Student: The target is a DNA/RNA-binding protein Alba-like domain-containing protein from Acidilobus.

Target sequence: MESRSRINVTSSSSAEDYALQAILEFNKGFKQVELYADSDDACKLVDVYLIMKQRMGEALRVVSADVGSSRPRGRNAGYLSIIIERLA

Starting nanobody, numbered sequentially: QLQLVESGGGLVQAGGSMRLSCAASRNTYNFIMGWHRQAPGKQRELVAKILETVTDYADSVKGRFTISRDNTKNTVYLQMNSLKVEDTAVYYCAAENVATMPAYWGQGTQVTVSS

A model of the two together, with the target as the first chain:
Amino acid sequence: MESRSRINVTSSSSAEDYALQAILEFNKGFKQVELYADSDDACKLVDVYLIMKQRMGEALRVVSADVGSSRPRGRNAGYLSIIIERLA
Amino acid sequence: QLQLVESGGGLVQAGGSMRLSCAASRNTYNFIMGWHRQAPGKQRELVAKILETVTDYADSVKGRFTISRDNTKNTVYLQMNSLKVEDTAVYYCAAENVATMPAYWGQGTQVTVSS
Repeated sequence: MESRSRINVTSSSSAEDYALQAILEFNKGFKQVELYADSDDACKLVDVYLIMKQRMGEALRVVSADVGSSRPRGRNAGYLSIIIERLA
Repeated sequence: QLQLVESGGGLVQAGGSMRLSCAASRNTYNFIMGWHRQAPGKQRELVAKILETVTDYADSVKGRFTISRDNTKNTVYLQMNSLKVEDTAVYYCAAENVATMPAYWGQGTQVTVSS
């Protein structure tokens, strides 16, 4: 089993559905989940994390959070990435 | 504690349909509910799981099986259509709390598909 799964958060689903999907990734056996979004969806990404925290409580830990540019050549395109893991 | 009781299994001809039920002893709000199966001589495998609106299925059952839940009855269902002999197994209901991560299992119900 891969140790990390990546979920790209976009406008195609609700924050709640992404949160439930991420919880199911832990249930499949992934140790870590990366929540990734372009800057246009960064607020939704935070909402995804907060919903997961509400459901999982102290079983959820933030490994890292990262921001940056998704395009090195002149476009104003940012990203937000949060890597989380399930304790125990 | 959470107790799970499966029902609805039995003998069915290939191509037929069967509906399994899993009754939980209490509210399963923060639980991932699922069905697993174990055929003779094989490892237990995931069949389907559900967390509220989100579902996931083993490739071998996609399009044929549907997991659903009725929160008012604390019951999860597995609708099995287009059954094949290969679907013969003991089917187990499982519940896994997303916050505390303990798994609860039912005793299983036998499904036998005859050709």

Tutor: All the structures and binding outcomes here are computed predictions, not measurements.

Student: What does L51K+V54F+A99W do to the nanobody?

Tutor: The predicted effect is strongly negative, so the start remains the parent. Its CDR2 residues L51 and V54 cover the target's L20 and L24, while A99 in CDR3 touches target M56. A charge and two bulky rings may fit these hydrophobic contacts poorly, but the variant has no reliable pose to show which matters most.

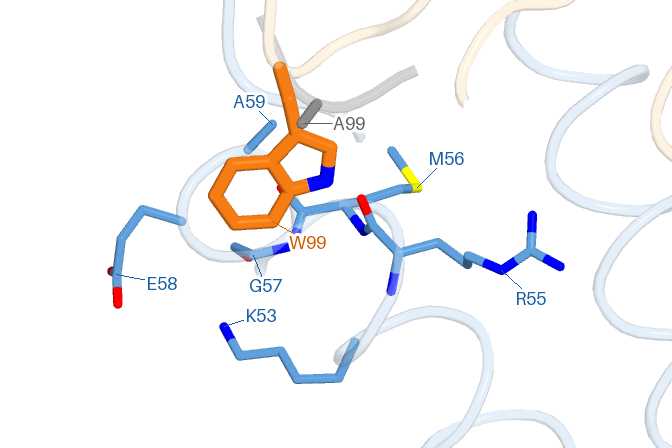
A99W is laid onto the parent's pose near target R55, M56 and A59, with the old side chain gray, the new one orange and target residues blue. Here and below, any dashes link polar atoms that lie close in one sampled model; the text counts only contacts that most of the models share.

Student: What about I32E+M101I?

Tutor: This is expected to be a much weaker binder. In the parent, I32 in CDR1 rests against target L24 and N27, and M101 in CDR3 against target R86. The variant cannot be placed with confidence. Burying glutamate beside a leucine is a plausible cost, though M101I may contribute.

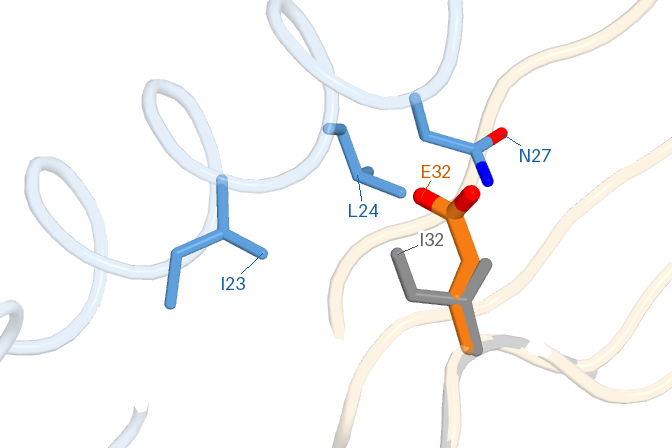
I32E is laid onto the parent's pose beside target I23, L24 and N27.

Student: And T53R?

Tutor: Predicted affinity is essentially unchanged, and the parent stays. T53 in CDR2 hydrogen-bonds to target D17, whereas arginine forms salt bridges with both E16 and D17 on the target. The charges match, but the cost of shedding water and ordering a long side chain may cancel the gain.

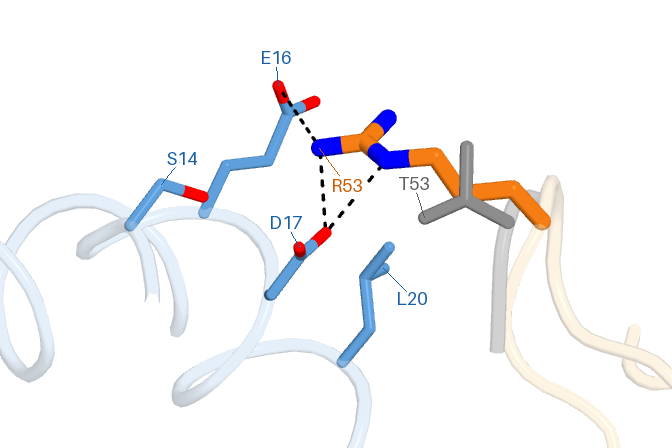
T53R is shown with target E16, D17 and L20.

Student: What happens with I32V+T53R?

Tutor: The pair is expected to enhance affinity, and this variant becomes the parent. V32 keeps the contacts with target L24 and N27, while R53 bridges to target E16 and D17 and also touches L20. Since T53R alone is neutral, the smaller valine seems to help, by itself or together with arginine, though its contacts do not show why.

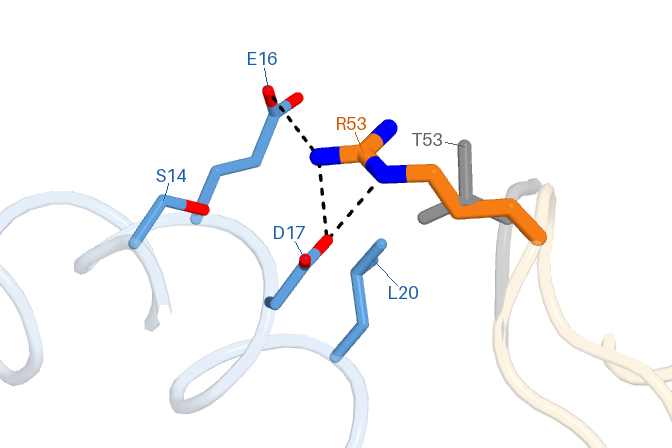
T53R in the double variant is shown beside target E16, D17 and L20.

Student: How does V32D fare?

Tutor: It is expected to reduce affinity sharply. Valine's contacts with target L24 and N27 give way to a complex with no dependable arrangement. Aspartate is close to valine in size, so the likely problem is a charge against a nonpolar surface, which also fits the variant containing I32E.

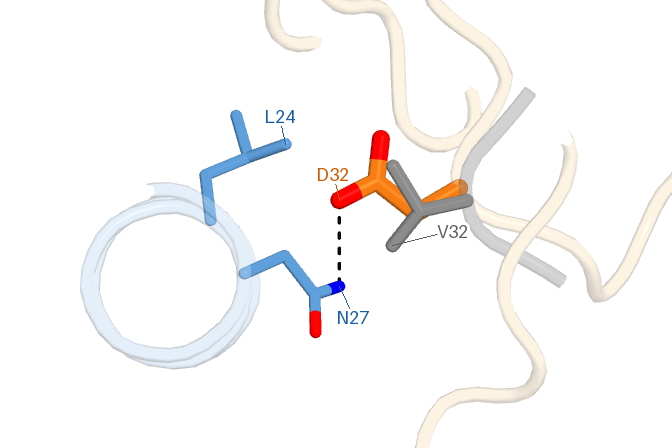
V32D is shown with target L24 and N27.

Student: What about V32I+V98P?

Tutor: The predicted effect is large and negative. I32 touches the same target residues as valine. In CDR3, V98 lies against target I23 and R55, but proline keeps only I23, and the binder's Y29 and N30 lose their hold on that arginine too. Proline may distort the loop, although its effect is mixed with the return to isoleucine.

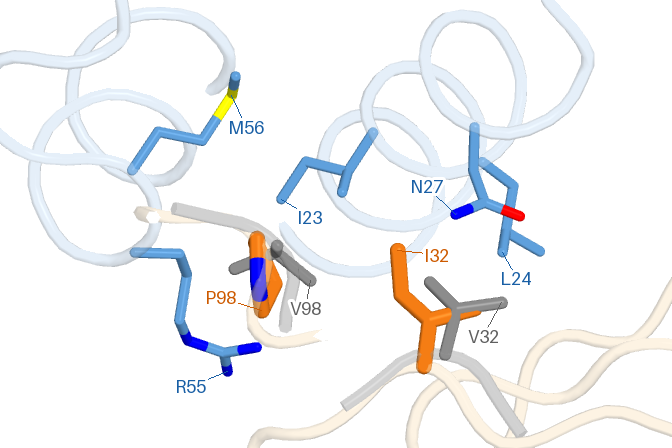
V98P and V32I are shown among target I23, L24, N27 and R55.

Student: And V54E+D56L+A99S?

Tutor: That is expected to be a far weaker binder, and its placement is uncertain. The mutations put a charge where V54 meets target L20 and L24, remove the acid that pairs with target K28, and add a hydroxyl beside target M56. Each is a plausible mismatch, and their effects cannot be separated.

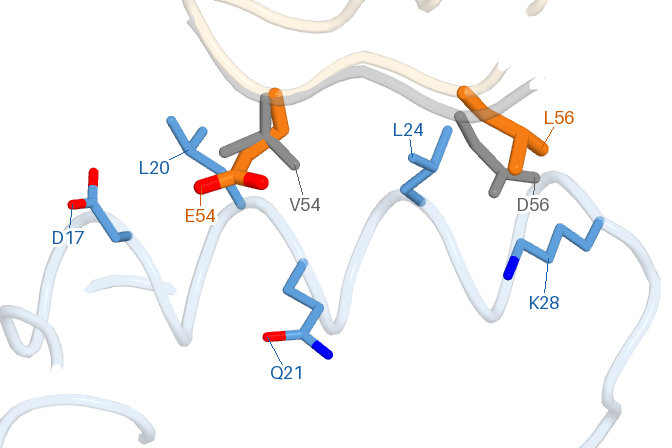
V54E and D56L are shown near target L20, L24 and K28.

Student: What does A99I do alone?

Tutor: It is expected to reduce affinity. Isoleucine still touches target M56, as alanine does, but the neighboring binder residue V98 loses contact with target R55. The larger, branched side chain may nudge the loop out of position.

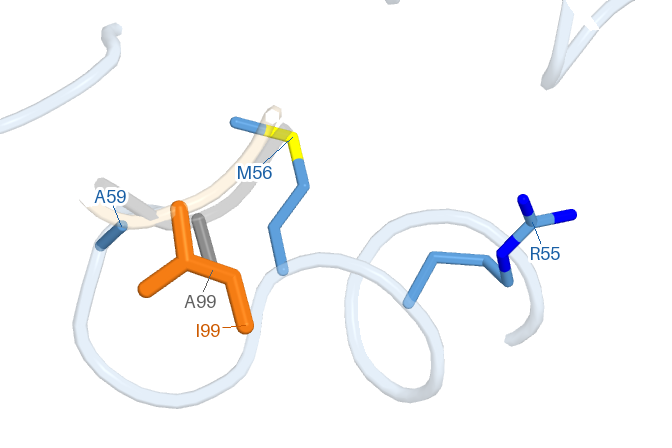
A99I is shown beside target R55, M56 and A59.

Student: How about A103E?

Tutor: The predicted effect is positive, and E103 joins V32 and R53 in the parent. Neither alanine nor glutamate at this CDR3 position makes lasting contact with the target, so the contacts do not explain the gain.

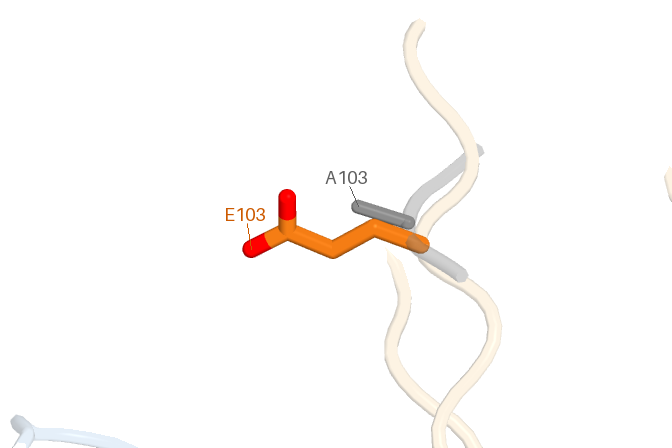
A103E is shown with no target residue close enough to draw.

Student: What comes of F31Y+V98Y+P102A?

Tutor: This variant is expected to be a stronger binder, and all three mutations pass into the parent. Y98 retains valine's contacts with target I23 and R55, reaches M56, and hydrogen-bonds to R55, with a backbone hydrogen bond to target R86 as well. The binder's Y29 and N30 let go of target R55, while positions 31 and 102 have no steady contact before or after. Tyrosine's broad ring and hydrogen bonding plausibly suit this partly nonpolar, partly charged patch, but no variant isolates that mutation.

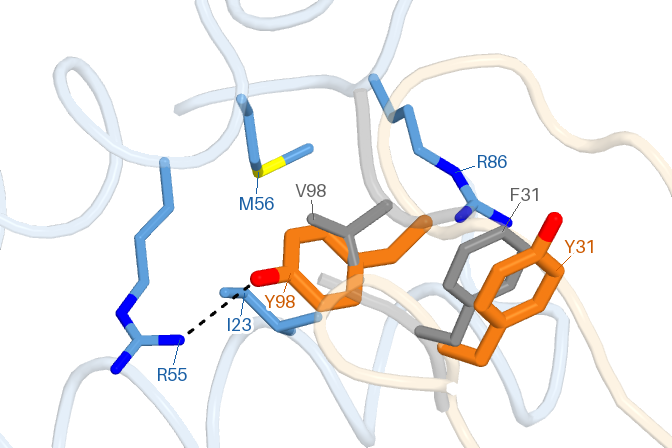
V98Y and F31Y are shown with target I23, R55, M56 and R86.

Student: What about R53G+Y98I?

Tutor: Here the predicted effect is negative. Glycine gives up the salt bridges to target E16 and D17. Isoleucine still touches target I23 and M56 but loses the hydrogen bonds to R55 and R86. The binder's Y29 and N30 return to target R55, apparently without making up the difference.

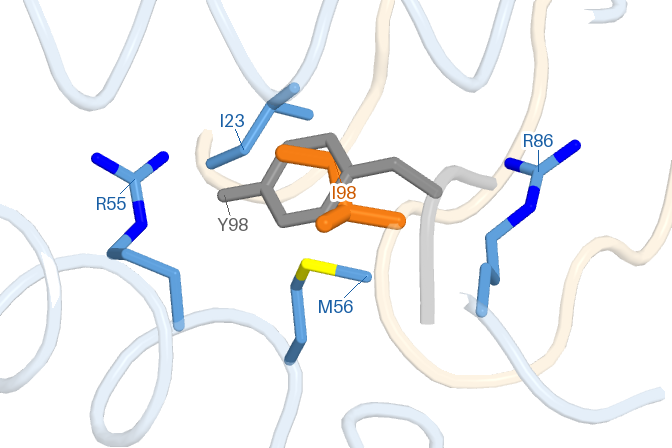
Y98I is shown beside target I23, R55, M56 and R86.

Student: And E52K+V54G+E96D?

Tutor: These are expected to reduce affinity greatly, and no trustworthy pose emerges. In the parent, E52 pairs with target R55, V54 touches target L20, and E96 links to target N27 and R86. Lysine could relieve repulsion from nearby target E16, but would face the positive R55. Glycine removes a hydrophobic side chain, and aspartate may be too short to reach glutamate's partners.

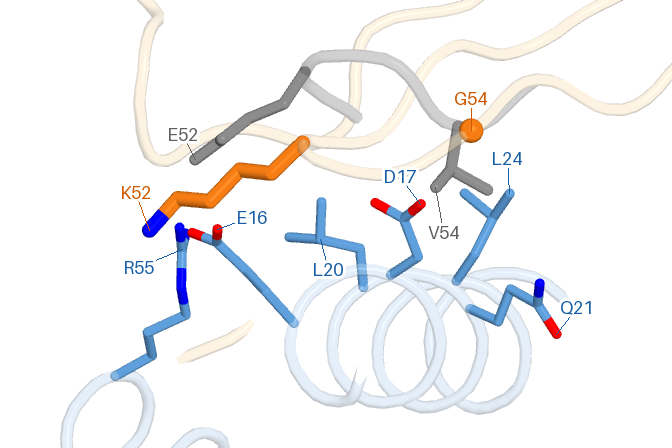
E52K and V54G are laid onto the parent's pose near target E16, L20, L24 and R55.

Student: How does V32I+Y98P compare with the parent?

Tutor: It is expected to be a much weaker binder. Position 32 still meets target L24 and N27, but proline only grazes the patch around target I23, R55 and M56 and makes none of tyrosine's hydrogen bonds. That loss probably outweighs the contacts that binder L51 and V54 gain with target L24, though V32I may share the blame.

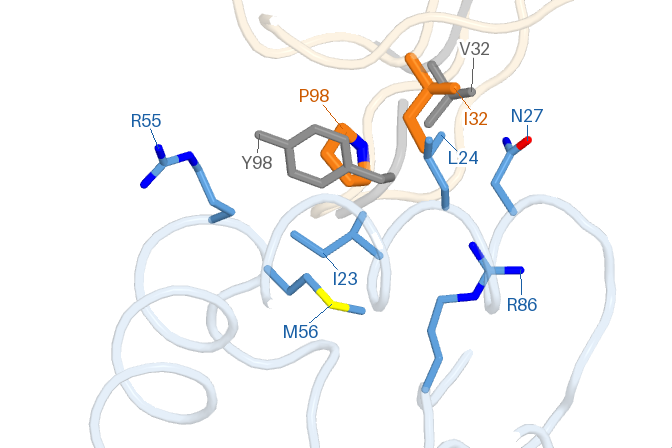
Y98P and V32I are shown with target I23, L24, N27, R55 and M56.

Student: What does E52Y+E96K+Y98S do?

Tutor: Its predicted effect is strongly negative, with no well-defined complex. Judging from the parent, E52Y removes the charge that pairs with target R55, E96K sets a positive charge near target R86, and Y98S takes away the ring lying against target I23 and M56. Any of these could hurt.

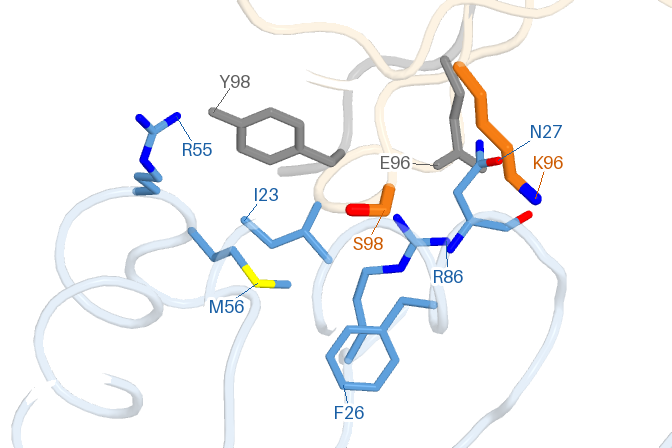
Y98S and E96K are laid onto the parent's pose near target I23, N27, R55, M56 and R86.

Student: What about D56N+Y98N?

Tutor: Together they are expected to reduce affinity substantially. N56 resembles aspartate in shape, but it loses the salt bridge and scarcely reaches target K28. N98 keeps only target I23 among tyrosine's partners. Both the missing charge and the missing ring may matter.

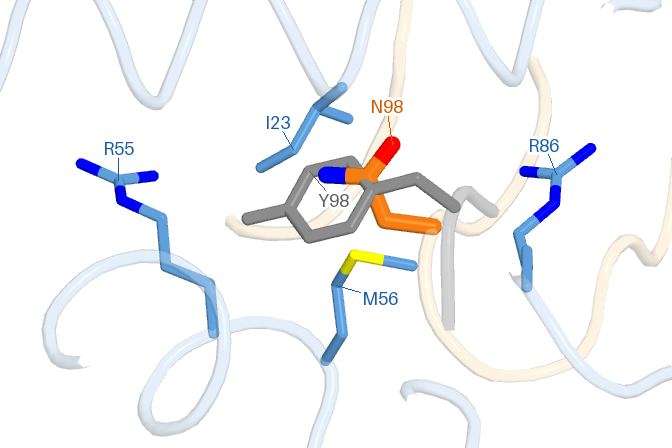
Y98N is shown with target I23, R55, M56 and R86.

Student: And R53N+E96T?

Tutor: A far weaker binder is expected. N53 hydrogen-bonds to target D17 in place of arginine's salt bridges. T96 hardly reaches target N27 and loses the salt bridge to target R86, whose backbone hydrogen bond with binder Y98 also disappears. Because threonine and arginine fare alike at 53 in the starting design, E96T may be the larger cost, but that is an inference.

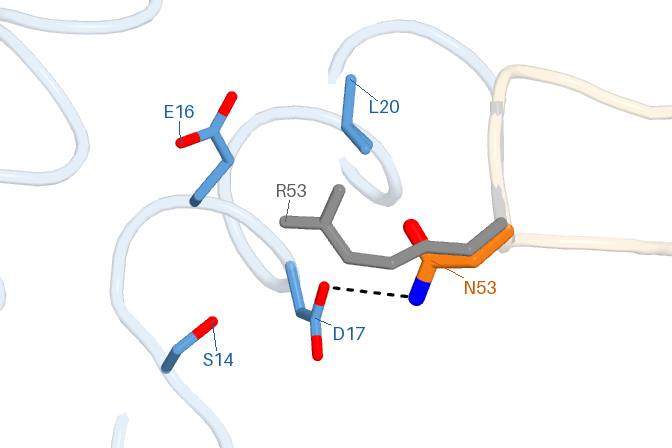
R53N is shown beside target E16, D17 and L20.

Student: What happens with Y31L+N97D+Y98P?

Tutor: The predicted effect is negative, so the parent stays. Positions 31 and 97 make no persistent target contact in either form, and P98 touches only target I23. Binder D56 also sits less snugly against target K28 and comes near the like-charged E25. Losing tyrosine is a likely cost, though the contacts do not settle why the drop is smaller than in the other proline variants.

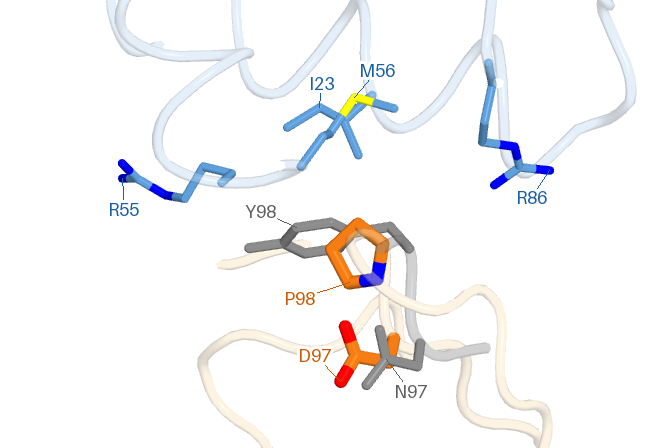
Y98P and N97D are shown near target I23, R55, M56 and R86.

Student: Which design is best overall?

Tutor: It is the parent carrying F31Y+I32V+T53R+V98Y+P102A+A103E. It is expected to be a much stronger binder than the start, and its interface is modelled with confidence.

Final sequence: QLQLVESGGGLVQAGGSMRLSCAASRNTYNYVMGWHRQAPGKQRELVAKILERVTDYADSVKGRFTISRDNTKNTVYLQMNSLKVEDTAVYYCAAENYATMAEYWGQGTQVTVSS

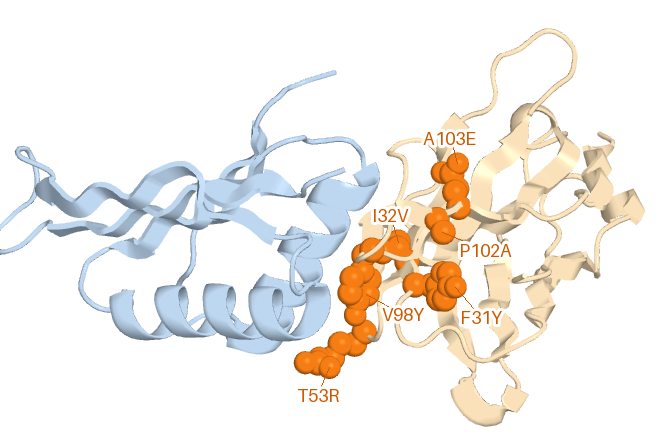
The whole final complex is shown with the target pale blue, the binder pale orange and side chains that differ from the start as orange spheres.

Student: So what does this target want from a binder?

Tutor: The predictions favor modest hydrophobic side chains over the target's helical L20, I23 and L24, supplied by the binder's V32, L51 and V54, with K49 hydrogen-bonding to target N27. Around these sit matching charges: binder E52 with target R55, D56 with target K28, and E96 with target R86. Binder R53 complements target E16 and D17, though it brings no clear predicted gain alone. In CDR3, the favored design has tyrosine at 98, spanning target I23, R55 and M56, and a small alanine at 99. Its E103 is favored for reasons the contacts leave open.

The clearest things to avoid are an acid at binder position 32 and a bulky residue like isoleucine at 99. Variants that put charges at 51 or 54, alter the salt-bridging acids, or replace Y98 with proline or another smaller residue are also predicted to bind more weakly, although that evidence comes from combined mutations.